Interviewer: What is the target, and where does the binder sit?

Designer: It is PhnH, a phosphonate C-P lyase system protein from Roseobacteraceae. A 66-residue minibinder lays its first and third helices across a site made mostly of helices and loops. Both the structures and the binding outcomes are computed predictions, not measurements.

Interviewer: The target sequence is: MRDEINPLGPDPFETQALGRAALTALAYPGRVIGCDAALAGLLRTFVPTGTRLHLDPAFEAAGVAGPDGARPVGPERATVAAAPAARAAIILPALPRGTLLHPEEGALLIVMVAGLAEAEGGPRYRVSRGAAGGRTRDLSVTGLPDGFVAARAAATADYPLGVDILLVDETTGRLAGLPRHVRLAHGEE

The starting binder is: SREQAEFLLEALKRYRRFEINRDTGLGPPEDDPDLAPLADPDDDDPEAADERRADLINDQFEKEFL

The two are predicted to dock like this:
Amino acid sequence: MRDEINPLGPDPFETQALGRAALTALAYPGRVIGCDAALAGLLRTFVPTGTRLHLDPAFEAAGVAGPDGARPVGPERATVAAAPAARAAIILPALPRGTLLHPEEGALLIVMVAGLAEAEGGPRYRVSRGAAGGRTRDLSVTGLPDGFVAARAAATADYPLGVDILLVDETTGRLAGLPRHVRLAHGEE
Amino acid sequence: SREQAEFLLEALKRYRRFEINRDTGLGPPEDDPDLAPLADPDDDDPEAADERRADLINDQFEKEFL
Repeated sequence: MRDEINPLGPDPFETQALGRAALTALAYPGRVIGCDAALAGLLRTFVPTGTRLHLDPAFEAAGVAGPDGARPVGPERATVAAAPAARAAIILPALPRGTLLHPEEGALLIVMVAGLAEAEGGPRYRVSRGAAGGRTRDLSVTGLPDGFVAARAAATADYPLGVDILLVDETTGRLAGLPRHVRLAHGEE
Repeated sequence: SREQAEFLLEALKRYRRFEINRDTGLGPPEDDPDLAPLADPDDDDPEAADERRADLINDQFEKEFL
């Protein structure tokens, strides 16, 4: 639903705004970061020429294409992957988690969800830093499948190996981050 | 542009590498000049440190591209 025309072509201000919002979402896991993100904009921001991209076939069927010069790959080789929420639990086990020498080579997974909120507005999840009693935040996410928490736990079980996840509210364009070091559990309510 | 996307993807990877080194001691030392302002070994608030890193990366982007 983003029909604004950007008269400058690839807009460096858009790239700055999306980059800042995504980094903030990963730095403050569980917060919902105000942004007007769309999948295509995030792909332009994080998928330069030569980058291995796995774009879920549902997005290709809907007419979303990877940026020019992206290398389309299967999920096992992705630097960046994008999937609808309903398929996130299936794709997570296939994504690279990096190696001990290069844990940064674990994938960034962009998941398009039906809604994000910090307190209410959908199923609740609890986000916390590690096993220590660090900060805990509630995050409401609409559209994730029942197996998502377990699939993510498996993908992040061997820290520092892991996958970082960026959740994108497909209606509002807001972001929330689930970097590999946080724990995610179903909320009580 | 391609250069901007390369900057941001690389910044994300370097940020991850820095965080993992701080948490575990694995990986190269924290003497990367682009990350040196982020390296405060006495900072006990990781979210504040993460916010400073995000802001510094954004400031570097602005100086280089805007």

What happens with the binder mutations L9→F/L12→R/N58→R?

Designer: On helix 1, L9 rests against target P48 and T79, while L12 grazes target L23, L26 and L108. N58, on helix 3, meets target R20. The calculation disfavors the variant, and no reliable pose emerges. Arginines near leucines and another arginine may be unwelcome, but no single mutation can be blamed.

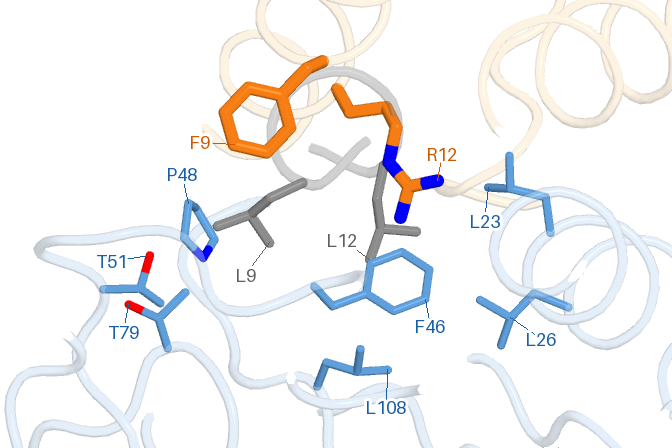
L9→F/L12→R overlaid on the earlier pose, with old side chains gray, new ones orange, and target residues including L23, P48 and T79 blue. Here and below, any dashes link polar atoms that lie close in one sampled model; the text goes by what most predictions agree on, which may be fewer bonds.

Interviewer: What about R17→K?

Designer: R17, on helix 1, forms a hydrogen bond with target H102 and a salt bridge with target E104. Predicted stability is about the same, so the baseline keeps arginine. Retaining the positive charge may suffice, though lysine's placement is uncertain.

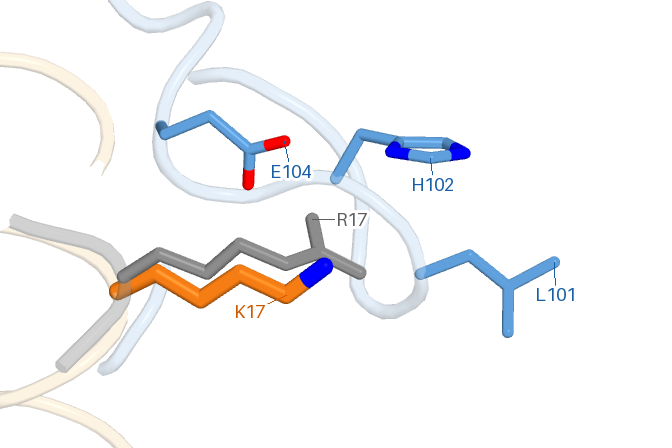
R17→K beside target L101, H102 and E104.

Interviewer: And Q4→W?

Designer: Q4 lies against target P12, early in helix 1. The mutation is predicted to destabilize the complex. Without a dependable pose, I can only suggest that the large ring fits poorly here.

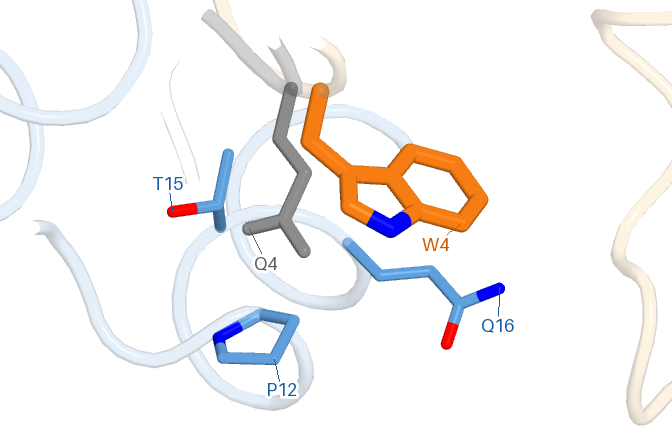
Q4→W with target P12, T15 and Q16.

Interviewer: How does F61→M fare?

Designer: F61, on helix 3, leans on target T15 and Q16. Methionine is disfavored by the calculation. Its contacts are unresolved, but a flexible chain may replace a flat ring poorly.

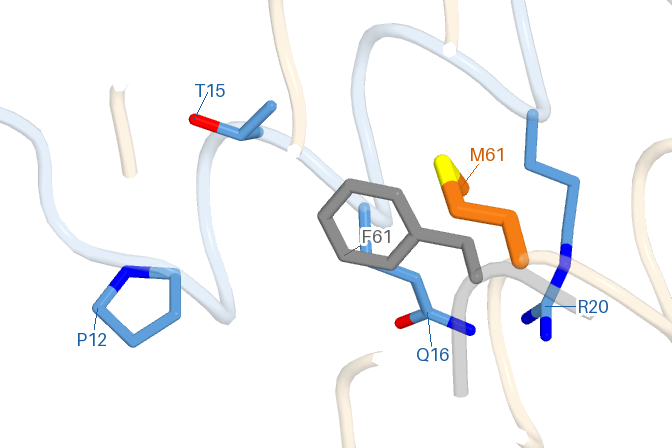
F61→M near target P12, T15, Q16 and R20.

Interviewer: And F61→L?

Designer: This replaces the same ring against target T15 and Q16. It too is predicted to destabilize the complex, with no trustworthy pose. Together, the two variants suggest that hydrophobicity alone is insufficient and that the ring's shape matters.

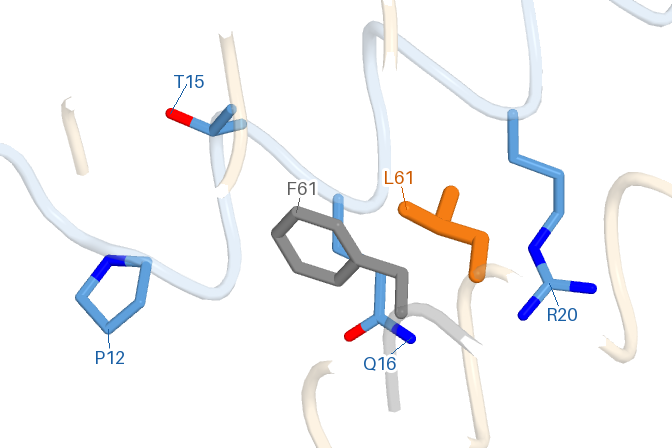
F61→L near target P12, T15, Q16 and R20.

Interviewer: What does A54→W do?

Designer: A54, on helix 3, only brushes target L23. The calculation is essentially indifferent, so alanine stays. Tryptophan reaches target L23 and A27, but binder I57 loses its contact with that leucine, perhaps cancelling the gain.

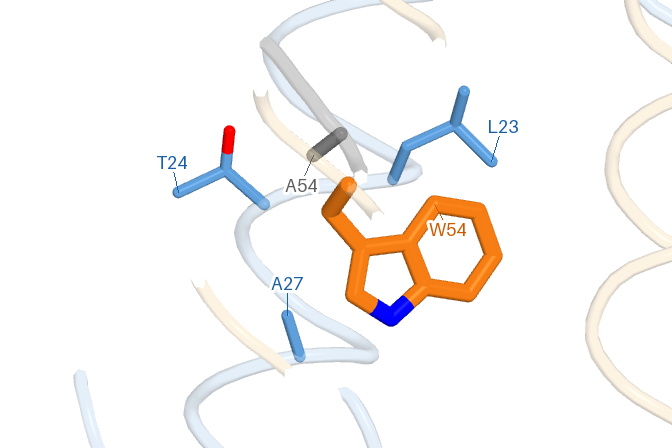
A54→W beside target L23, T24 and A27.

Interviewer: What about K13→L?

Designer: K13, on helix 1, lies against target E104. The calculation disfavors leucine. The pose is uncertain, but removing a positive charge beside a glutamate is a plausible cost.

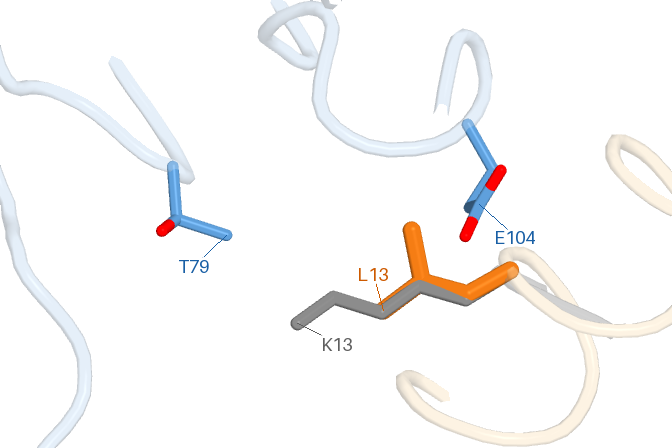
K13→L with target T79 and E104.

Interviewer: And L8→W?

Designer: L8, on helix 1, contacts target F46. Tryptophan is predicted to stabilize the complex greatly, and this variant becomes the baseline. W8 keeps that contact, adds target T15, Q16, G19, L23 and T45, and hydrogen-bonds to the backbone of T15. It probably fills space that leucine leaves open, and its ring NH offers a donor that leucine lacks. Nearby, binder E3 engages target P48 and T49 as binder R2 lets go of T49.

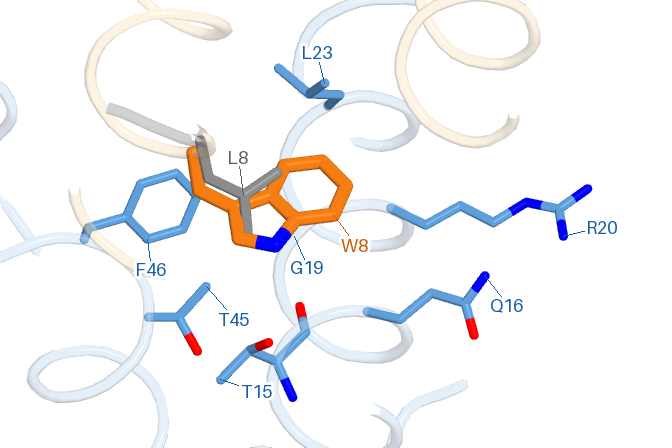
L8→W among target T15, G19, T45 and F46.

Interviewer: From that baseline, what does Y15→F do?

Designer: Y15, on helix 1, sits against target L23, L26 and A27. The calculation favors phenylalanine, which is carried forward. The ring touches the same residues, so the likely benefit is removing a hydroxyl from a nonpolar patch. Binder W8 also trades target L23 for R20.

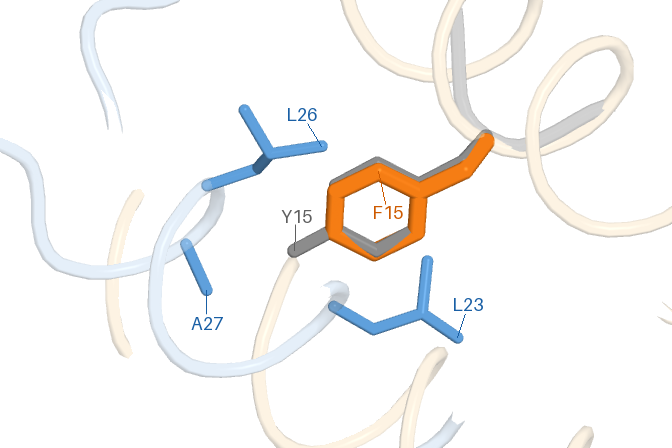
Y15→F beside target L23, L26 and A27.

Interviewer: How about R2→N?

Designer: R2, in the binder's opening loop, now has no consistent partner. Predicted stability hardly moves, and the baseline stands. Asparagine hydrogen-bonds to target T49, but binder E3 gives up its own bonds there, which looks like an even exchange.

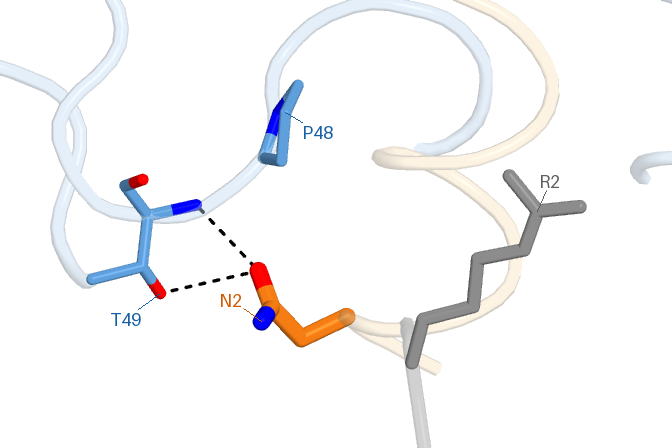
R2→N near target P48 and T49, with the old binder overlaid on the new pose.

Interviewer: What happens with W8→K/L9→I/E51→R?

Designer: W8 nestles among target residues including T15, G19 and F46, L9 meets target P48 and T79, and E51 on helix 3 touches target Y28. The combination is strongly disfavored by the calculation and cannot be placed reliably. Replacing the large ring with a charged chain is a likely cost, though the other mutations may contribute.

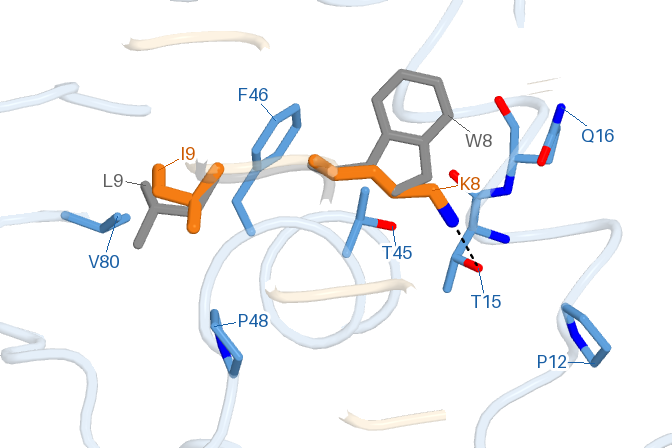
W8→K/L9→I with target T15, F46, P48 and V80.

Interviewer: And the binder mutations T24→L/R53→F/A54→V?

Designer: Binder T24, ending helix 1, contacts target Y159. On helix 3, R53 has no lasting partner, and A54 now rests on target L23. This set is predicted to stabilize the complex, and all three join the baseline. V54 keeps the contact with target L23, F53 skims that leucine, and L24 just reaches target P160. Elsewhere, binder W8 regains target L23 while binder I57 loses it, and binder K13 picks up target E105. More nonpolar surface around target L23 may help, but the individual effects cannot be separated.

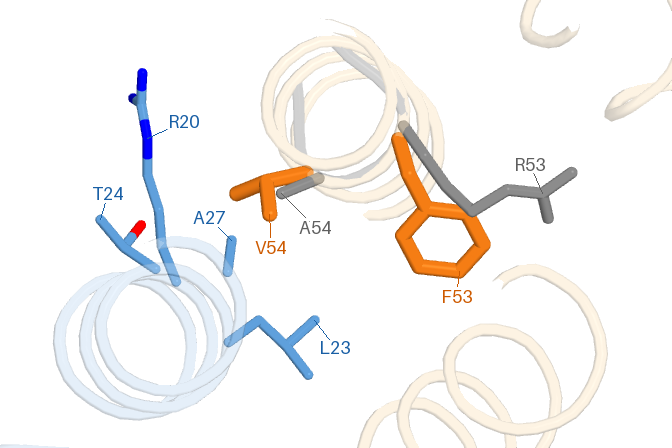
R53→F/A54→V near target R20, L23, T24 and A27.

Interviewer: What about F65→I?

Designer: F65, on helix 3, makes only glancing contact with target P12. The calculation has no real preference, so phenylalanine stays. Isoleucine's contact is just as slight, suggesting a peripheral position.

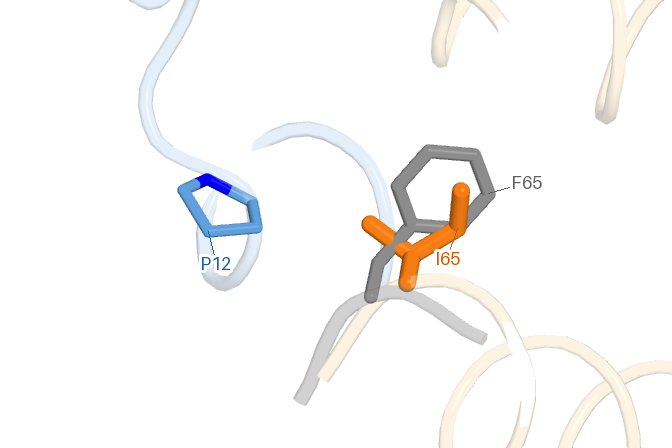
F65→I beside target P12.

Interviewer: How does F15→T fare?

Designer: In this baseline, F15 covers target L26 and A27. Threonine is predicted to destabilize the complex. It touches target L23 instead, as do binder L12 and I57, while binder R16 loses its hydrogen bonds to the target backbone at E104, G106 and A107. The ring may both cover the nonpolar patch and help position its neighbor.

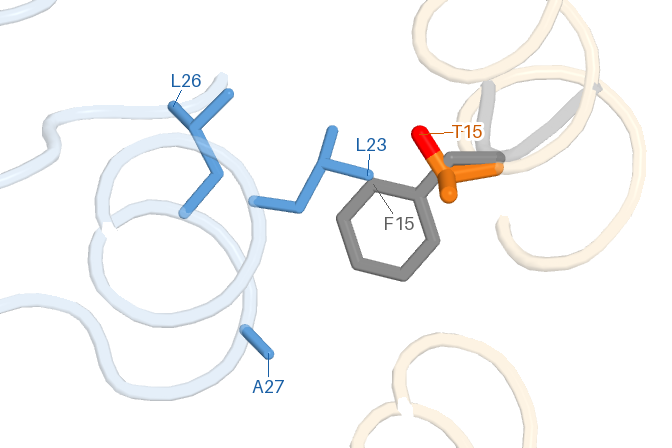
F15→T with target L23, L26 and A27.

Interviewer: And A5→H?

Designer: A5, on helix 1, lies against target V47 and P48. Predicted stability is roughly unchanged, so alanine remains. Histidine contacts target P10 instead, and binder L12 gains target L23, but binder E3 loses target P48 and T49. These shifts may balance out.

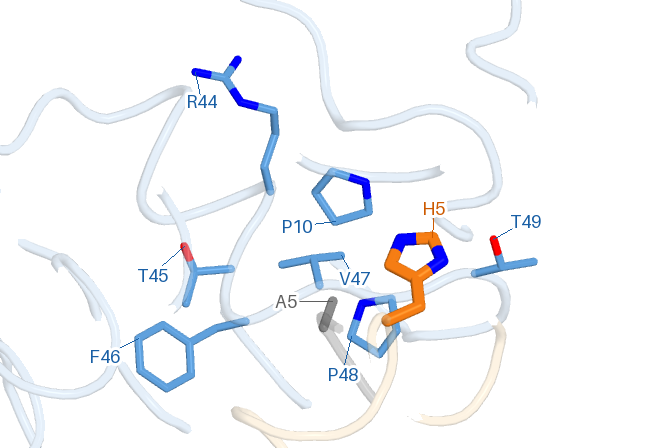
A5→H near target P10, V47, P48 and T49.

Interviewer: Which design ranks best overall?

Designer: The one carrying L8→W/Y15→F/T24→L/R53→F/A54→V, which the calculation strongly favors over the start. Its sequence is: SREQAEFWLEALKRFRRFEINRDLGLGPPEDDPDLAPLADPDDDDPEAADERFVDLINDQFEKEFL

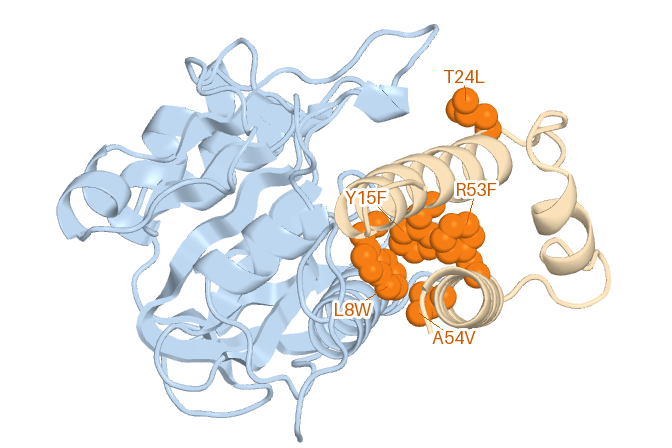
The whole final complex, with the target pale blue, the binder pale orange, and side chains that differ from the start as orange spheres.

Interviewer: So what does this target want from a binder?

Designer: Above all, the predictions favor tryptophan at binder position 8, lodged between target T15, G19 and F46 with a backbone hydrogen bond. They favor phenylalanine at 15 over tyrosine or threonine, facing target L26 and A27, and at 61 over methionine or leucine, facing target P12 and Q16. Hydrophobic residues at 24, 53 and 54 are favored as a group.

Around these, the modeled interface pairs opposite charges. Binder K13, R16 and R17 meet target E105, D164 and E104, while binder D45, E47 and D55 meet target arginines. Lysine appears acceptable at 17, and positions 2, 5 and 65 tolerate the mutations tried.

The predictions argue against tryptophan at 4 and leucine at 13. They also disfavor both combinations that put a positive charge on helix 1's nonpolar face, at 8 or 12, although neither isolates that charge as the cause.